The target is COG2929 from an uncultured Candidatus Thioglobus species.

Target sequence: MDNFEYDIEKSQANKVKHSLDFEQAKLLWDDAYVIELSSKQTQGKDRFLLLGKIKHRHYTAIITYRGTNIRIISVRSSRKNEVKFYESNRFRQEV

Starting binder: QKLKITFDFDDSVLNSDEYVEFIKLRLVVYLLSEGEDPNIPPVSDEFLNKFLKENGENLDIDDFEDDEFYDKFIKKFKKHYEEYKKKQ

This is the structural model for those sequences.
Amino acid sequence: MDNFEYDIEKSQANKVKHSLDFEQAKLLWDDAYVIELSSKQTQGKDRFLLLGKIKHRHYTAIITYRGTNIRIISVRSSRKNEVKFYESNRFRQEV
Amino acid sequence: QKLKITFDFDDSVLNSDEYVEFIKLRLVVYLLSEGEDPNIPPVSDEFLNKFLKENGENLDIDDFEDDEFYDKFIKKFKKHYEEYKKKQ
């Protein structure tokens, strides 16, 4: 079970700008095909990029881990190439 | 089934701006979407930082301003990446 945290004001601003608040963004973790990307860092302090889908919409999120909690920093609609990568990877898992 | 992908950026810059790291990951996603493997050769922070300094000065971290600009930007990135590959 995932525990989430986020800044409420940032969540509301994200809803205004991208039509999704961070409560709704939790649904990305219900996506069986979600993809998490990161870079290797020597200090272990990283932001992660999450590519996922809610219903029929693709989203790209920036997250970080705080202990066992997931902190949501930003969520937006995916760009065309992000959708392409996500769908290509999902297709391979279904075959 | 959650997929985790980690990239080993050559010569990582410890003082990189946090949103610049996000943009770098989105550029790596572009390479993956084109069938490239950015770990062969390793895509360096030096290469990415130089490209962004020269071509991404007014880039919005959350969105590229419009699709036409984004498409031109990405084509330019691909061209620079191919040159980078040849030199490695």

All structures and binding effects described here are computed predictions, not laboratory measurements.

## Round 1: positions 8 and 26

The binder receives glutamate in place of Asp8, which pairs with target Lys40, and phenylalanine in place of Arg26, which pairs with target Glu82 but lies near Arg76 and Arg79. The variant ranks higher and becomes the reference. Glu8 only grazes Lys40, while Phe26 packs against target Leu49, Thr60, Ile62 and Arg76. Added nonpolar contact and relief of charge repulsion probably help, although neither edit is tested alone.

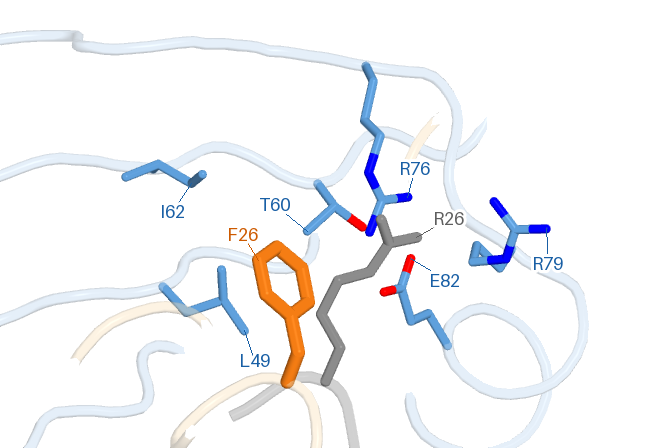
Phenylalanine in place of Arg26 near target Leu49, Ile62 and Arg76, with the old side chain gray, the new one orange and target residues blue. The close-ups each come from a single predicted structure, whose polar contacts are dashed; a bond that most other predictions lack is treated as absent in the text.

## Round 2: positions 11 and 22

Asparagine goes in place of binder Asp11, which touches target Gln41, and leucine in place of Phe22, which contacts target Arg47, Ile62 and Ile73. The result is a large predicted gain, and both edits carry forward. Asn11 makes no lasting contact, Leu22 retains Arg47 and Ile62, and binder Glu18 now pairs with Arg47. Leucine may fit more comfortably, but the contacts do not explain so large a gain.

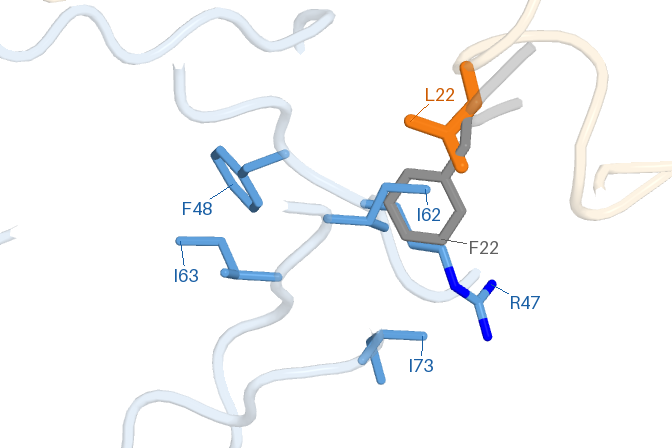
Leucine in place of Phe22, with target Arg47, Ile62 and Ile73.

## Round 3: positions 1, 18, 22 and 70

This round puts isoleucine in place of Gln1, arginine in place of Glu18, and glutamine in place of both Leu22 and Tyr70. The original residues contact, respectively, target Ala32 and Gln93; Arg47; Arg47 and Ile62; and Arg79 and Asn81. The combination ranks far lower. The binder shifts, Ile1 and Arg18 find no steady partners, and both glutamines make only marginal contact. Weakening several anchors together is the likely cause.

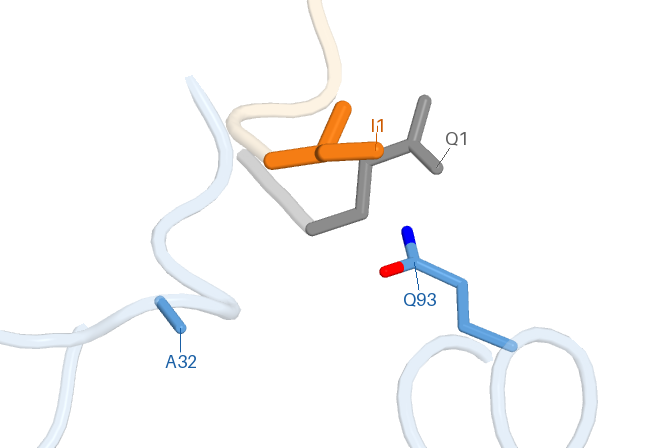
Isoleucine in place of Gln1, with target Ala32 and Gln93.

## Round 4: positions 2 and 33

The edits are serine in place of Lys2, which contacts target Ala32 and Val34, and asparagine in place of Ser33, which sits against target Asn81 and Lys84. Together they are computed to be unfavorable. Ser2 keeps the same contacts, while Asn33 hydrogen bonds to the backbone of target Asn81 and Phe85. The contacts give no clear explanation, though a larger residue may crowd this junction between helices.

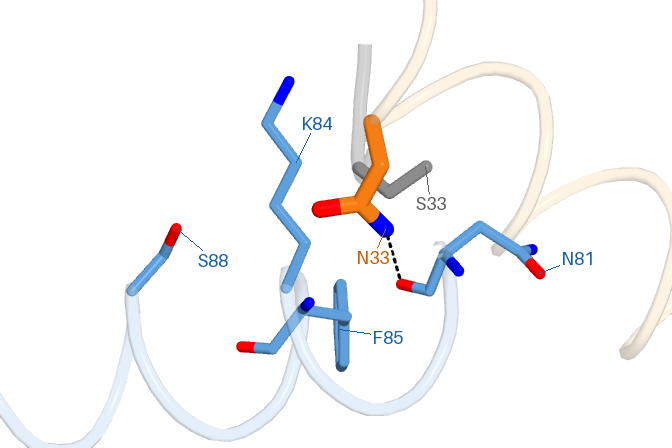
Asparagine in place of Ser33, with target Asn81, Lys84 and Phe85.

## Round 5: positions 3, 8, 22 and 32

The binder takes alanine in place of Leu3, glutamine in place of Glu8, aspartate in place of Leu22 and phenylalanine in place of Leu32. In the reference, Leu3 packs against target Ile35 and Asn89, Glu8 pairs with Lys40, Leu22 touches Arg47 and Ile62, and Leu32 rests on Phe85. A large predicted loss follows. Ala3 keeps only its backbone bonds and Gln8 forms no salt bridge, while Asp22 pairs with Arg47 and Phe32 adds target Leu37. Lost strand packing and a charge beside nonpolar Ile62 plausibly outweigh the additions.

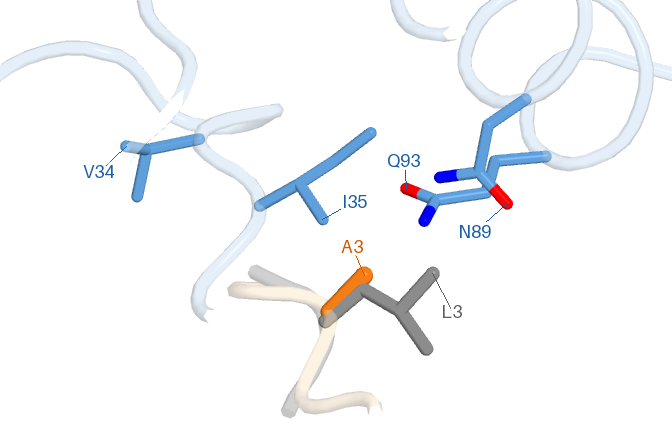
Alanine in place of Leu3, with target Val34, Ile35 and Asn89.

## Round 6: positions 21 and 65

Aspartate is introduced in place of both Glu21, which hydrogen bonds to target Ser39, and Glu65, which makes a backbone hydrogen bond with target Arg79. The ranking is essentially unchanged, and the reference stays. Asp21 preserves the Ser39 bond and Asp65 pairs with target Arg76, suggesting that both sites tolerate a shorter acid.

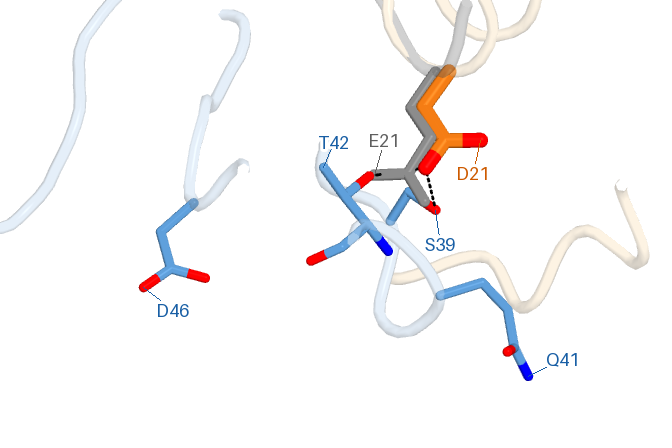
Aspartate in place of Glu21, with target Ser39 and Gln41.

## Round 7: positions 11, 22, 53 and 65

This variant has aspartate in place of Asn11 and glutamate in place of Lys53, neither of which steadily touches the target. It also has tyrosine in place of Leu22, next to target Arg47 and Ile62, and phenylalanine in place of Glu65, next to target Arg79. These edits are predicted to destabilize the complex strongly. Asp11 bonds to target Thr42, Glu53 remains out of contact, Tyr22 extends to Phe48, Ile63 and Ile73, and Phe65 lies on Ile62, Ser74 and Arg76. The rings may distort the fit despite their extra contacts, as binder Glu18 loses its salt bridge to Arg47.

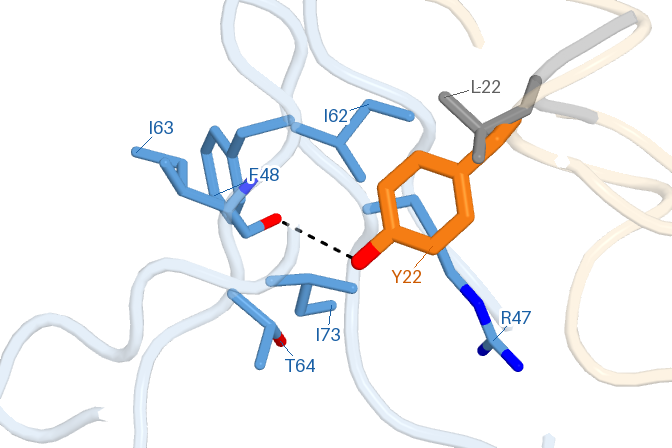
Tyrosine in place of Leu22, with target Arg47, Phe48, Ile62 and Ile63.

## Round 8: positions 8 and 70

Arginine is placed at binder position 8 in place of the glutamate that pairs with target Lys40, and glutamine in place of Tyr70, which packs on target Arg79 and hydrogen bonds to Asn81. The design ranks much lower. No reliable bound arrangement emerges, so the new contacts are unknown. Repulsion from Lys40 and removal of the tyrosine ring could both contribute.

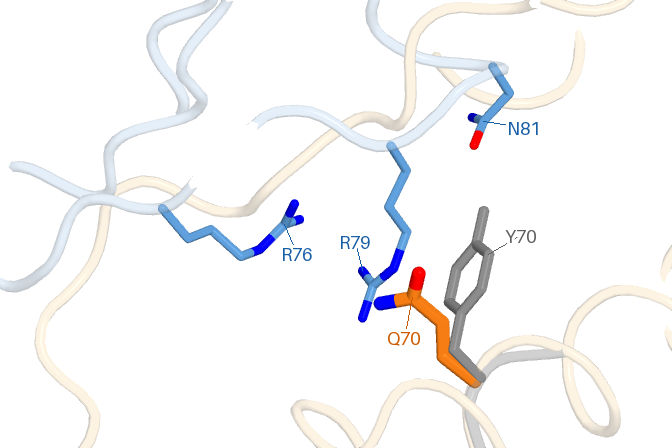
Glutamine in place of Tyr70, laid onto the earlier design's pose, with target Arg76, Arg79 and Asn81.

## Round 9: positions 32 and 65

Lysine appears in place of both Leu32, which packs against target Phe85, and Glu65, whose backbone bond is with target Arg79. The pair is computed to be highly unfavorable, and the model cannot place the binder with confidence. Presumably one lysine spoils a nonpolar contact, while the other brings positive charge toward target Arg76 and Arg79.

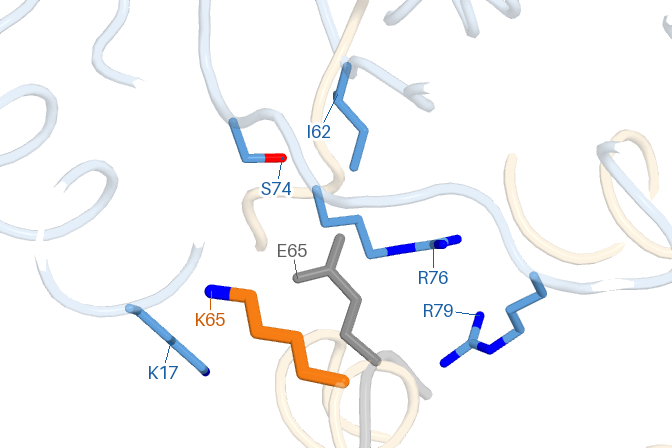
Lysine in place of Glu65, laid onto the earlier design's pose, with target Lys17, Arg76 and Arg79.

## Round 10: positions 3, 9, 18 and 22

The binder carries phenylalanine in place of both Leu3 and Leu22, methionine in place of Phe9, and arginine in place of Glu18. Beforehand, Leu3 packs on target Ile35 and Asn89, Phe9 on Ser39, and Leu22 on Arg47 and Ile62, while Glu18 pairs with Arg47. The outcome is a predicted loss. Met9 keeps Ser39, Arg18 has no steady partner, and Phe22 adds target Phe48 and Leu49. Phe3 trades its side-chain partners for target Gln93 and binder residue 2 loses its backbone bond to Ala32, hinting at a loosened strand end.

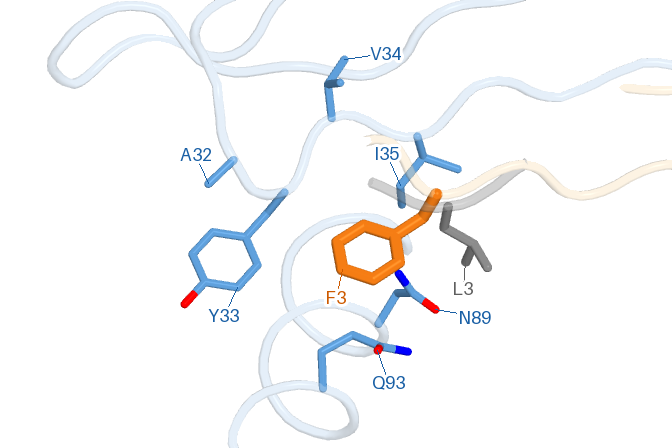
Phenylalanine in place of Leu3, with target Ile35, Asn89 and Gln93.

## Round 11: positions 22 and 70

Here arginine stands in place of Leu22, a neighbor of target Arg47 and Ile62, and phenylalanine in place of Tyr70, which contacts target Arg79 and Asn81. This variant ranks below the reference. Arg22 still touches Ile62 but sits close to the like-charged Arg47. Phe70 packs on Arg79 but lacks the hydroxyl that bonds to Asn81. Either change could account for the decline.

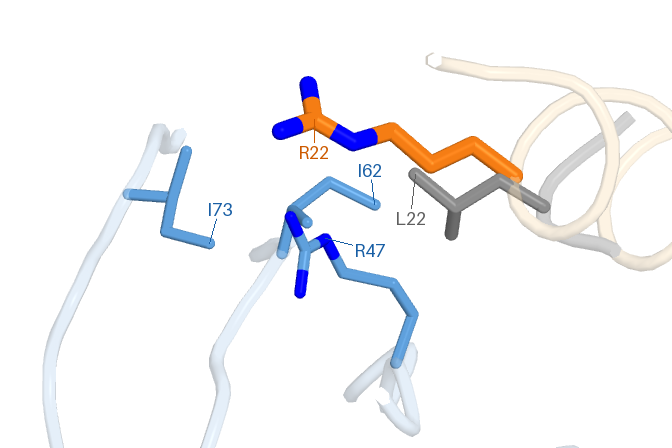
Arginine in place of Leu22, with target Arg47, Ile62 and Ile73.

## Round 12: positions 6 and 33

Serine goes in place of Thr6, which bonds to target Ser38 and packs on Ser39 and Lys40, and leucine in place of Ser33, beside target Asn81 and Lys84. The predicted loss is large. Ser6 keeps the hydrogen bond but not the packing. Leu33 contacts target Asn81, Glu82 and Phe85 and gives up the backbone bond with Lys84. As in round 4, position 33 may have little room, although the loss of threonine's methyl group could also matter.

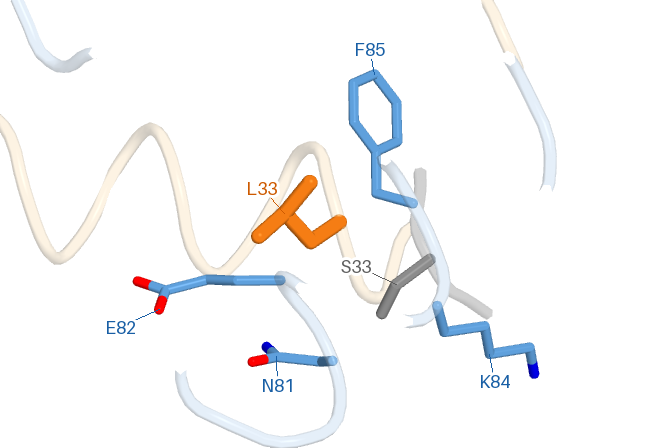
Leucine in place of Ser33, with target Asn81, Glu82, Lys84 and Phe85.

## Round 13: positions 8 and 18

The round tests leucine in place of Glu8 and lysine in place of Glu18, acids that form salt bridges with target Lys40 and Arg47, respectively. The computed effect is about neutral, and neither edit is kept. Leu8 packs on Lys40, Lys18 makes a backbone hydrogen bond with Arg47, and binder Glu21 takes over the pairing with Arg47. Both original salt bridges thus appear replaceable.

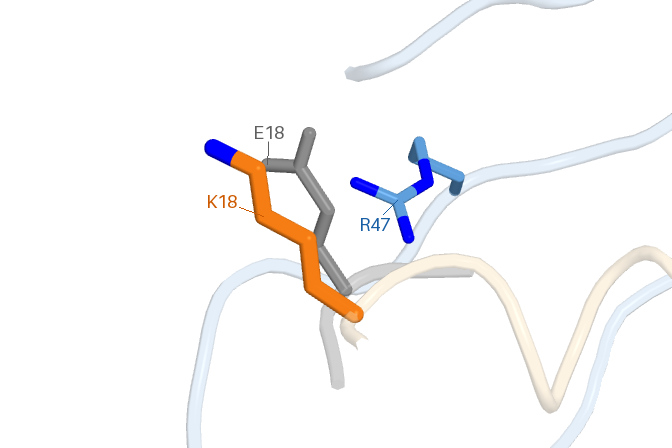
Lysine in place of Glu18, with target Arg47.

## Round 14: positions 4, 5, 9 and 29

The edits put arginine in place of Lys4, leucine in place of Ile5, alanine in place of Phe9 and isoleucine in place of Val29. Lys4 packs on target Glu36, Ile5 on Leu37 with backbone bonds to Glu36 and Ser38, Phe9 on Ser39, and Val29 on Glu82 and Phe85. The set is predicted to destabilize the complex substantially. Arg4 pairs with Glu36, Leu5 adds Ile35 and Phe85 but loses the Ser38 bond, Ala9 loses contact, and Ile29 adds Leu37. Removing the ring at 9 or crowding Leu37 may be responsible.

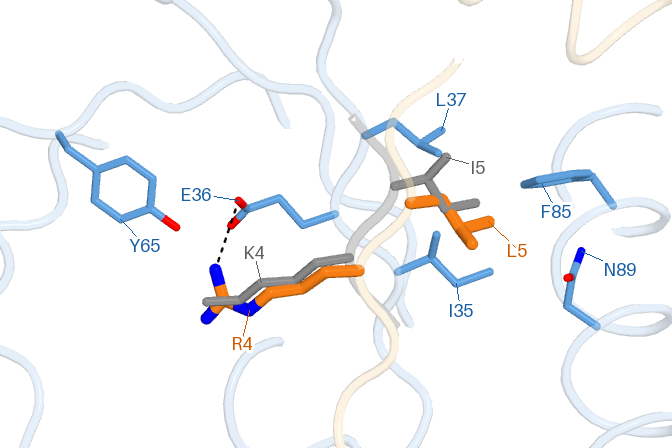
Leucine in place of Ile5 and arginine in place of Lys4, with target Ile35, Glu36, Leu37 and Phe85.

## Round 15: positions 2, 5, 18 and 21

The binder receives arginine in place of Lys2, leucine in place of Ile5, and aspartate in place of both Glu18 and Glu21. The original residues contact, respectively, target Ala32 and Val34; Glu36, Leu37 and Ser38; Arg47; and Ser39. The combination is predicted to stabilize the complex and becomes the reference. Arg2 adds a hydrogen bond to the backbone of target Trp29, and Asp18 adds a backbone bond with Arg47 to its salt bridge. These bonds plausibly explain the gain, since Asp21 merely packs on Ser39 and Leu5 reproduces isoleucine's contacts. Leu5 alone is therefore unlikely to explain round 14.

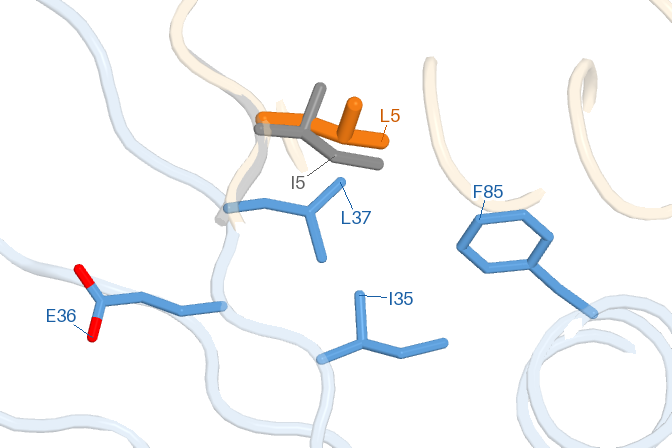
Leucine in place of Ile5, with target Glu36 and Leu37.

## Round 16: positions 29 and 32

Arginine is introduced in place of Val29, which packs on target Leu37, Leu51 and Glu82, and aspartate in place of Leu32, which rests on target Phe85. The variant ranks far lower, and its bound position is too uncertain to interpret. Burying charges against this largely nonpolar surface is the probable cost.

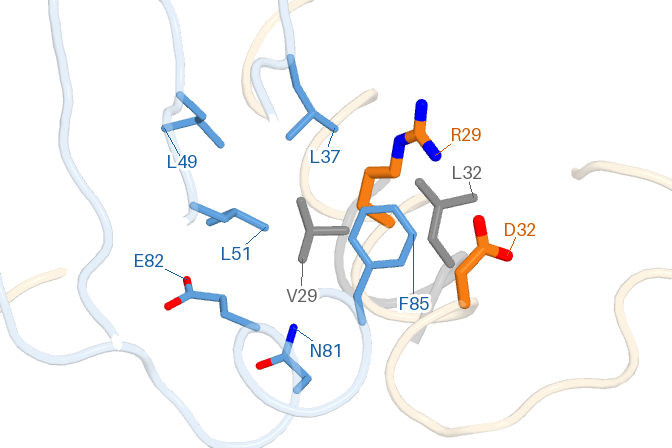
Arginine in place of Val29 and aspartate in place of Leu32, laid onto the earlier design's pose, with target Leu37, Leu51 and Phe85.

## What the predictions favor

The best design is that of round 15, which also carries the edits of rounds 1 and 2. It ranks far higher than the start and has a confidently predicted interface.

Final binder: QRLKLTFEFDNSVLNSDDYVDLIKLFLVVYLLSEGEDPNIPPVSDEFLNKFLKENGENLDIDDFEDDEFYDKFIKKFKKHYEEYKKKQ

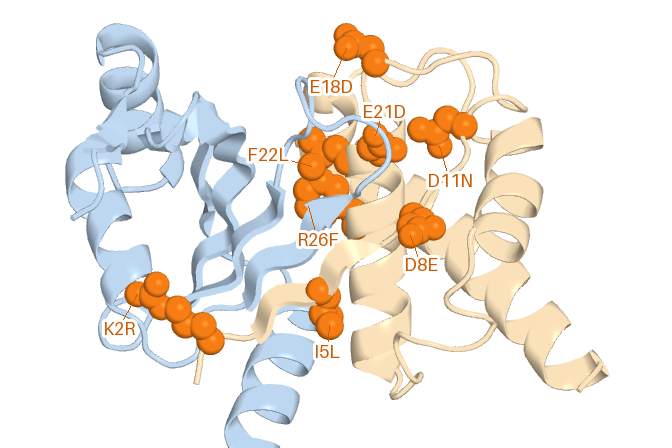
The final complex, with the target pale blue, the binder pale orange and side chains that differ from the start as orange spheres.

Because edits come in groups, preferences at single positions remain inferences. The predictions favor a binder strand, residues 3 to 7, that pairs through its backbone with target Val34 to Lys40. Leu3, leucine or isoleucine at 5, and Thr6 supply its packing, flanked by Arg2 and Phe9.

The binder's first helix is favored with nonpolar side chains over target Leu37, Leu49, Leu51, Ile62 and Phe85: Leu22, Leu25, Phe26, Val29 and Leu32. Leucine appears best at 22, where every design with an aromatic, polar or charged residue ranks lower. A small serine suits position 33, and Tyr70 offers both a ring for target Arg79 and a hydroxyl for Asn81.

At the edges, binder acids complement target Lys40, Arg47, Arg79 and Lys84, although those at 8 and 18 appear replaceable. The predictions disfavor charges on the helix's nonpolar face, positive residues at 26 or 65 near the target's arginines, and extra bulk at 3, 22 or 33, even when it adds contacts.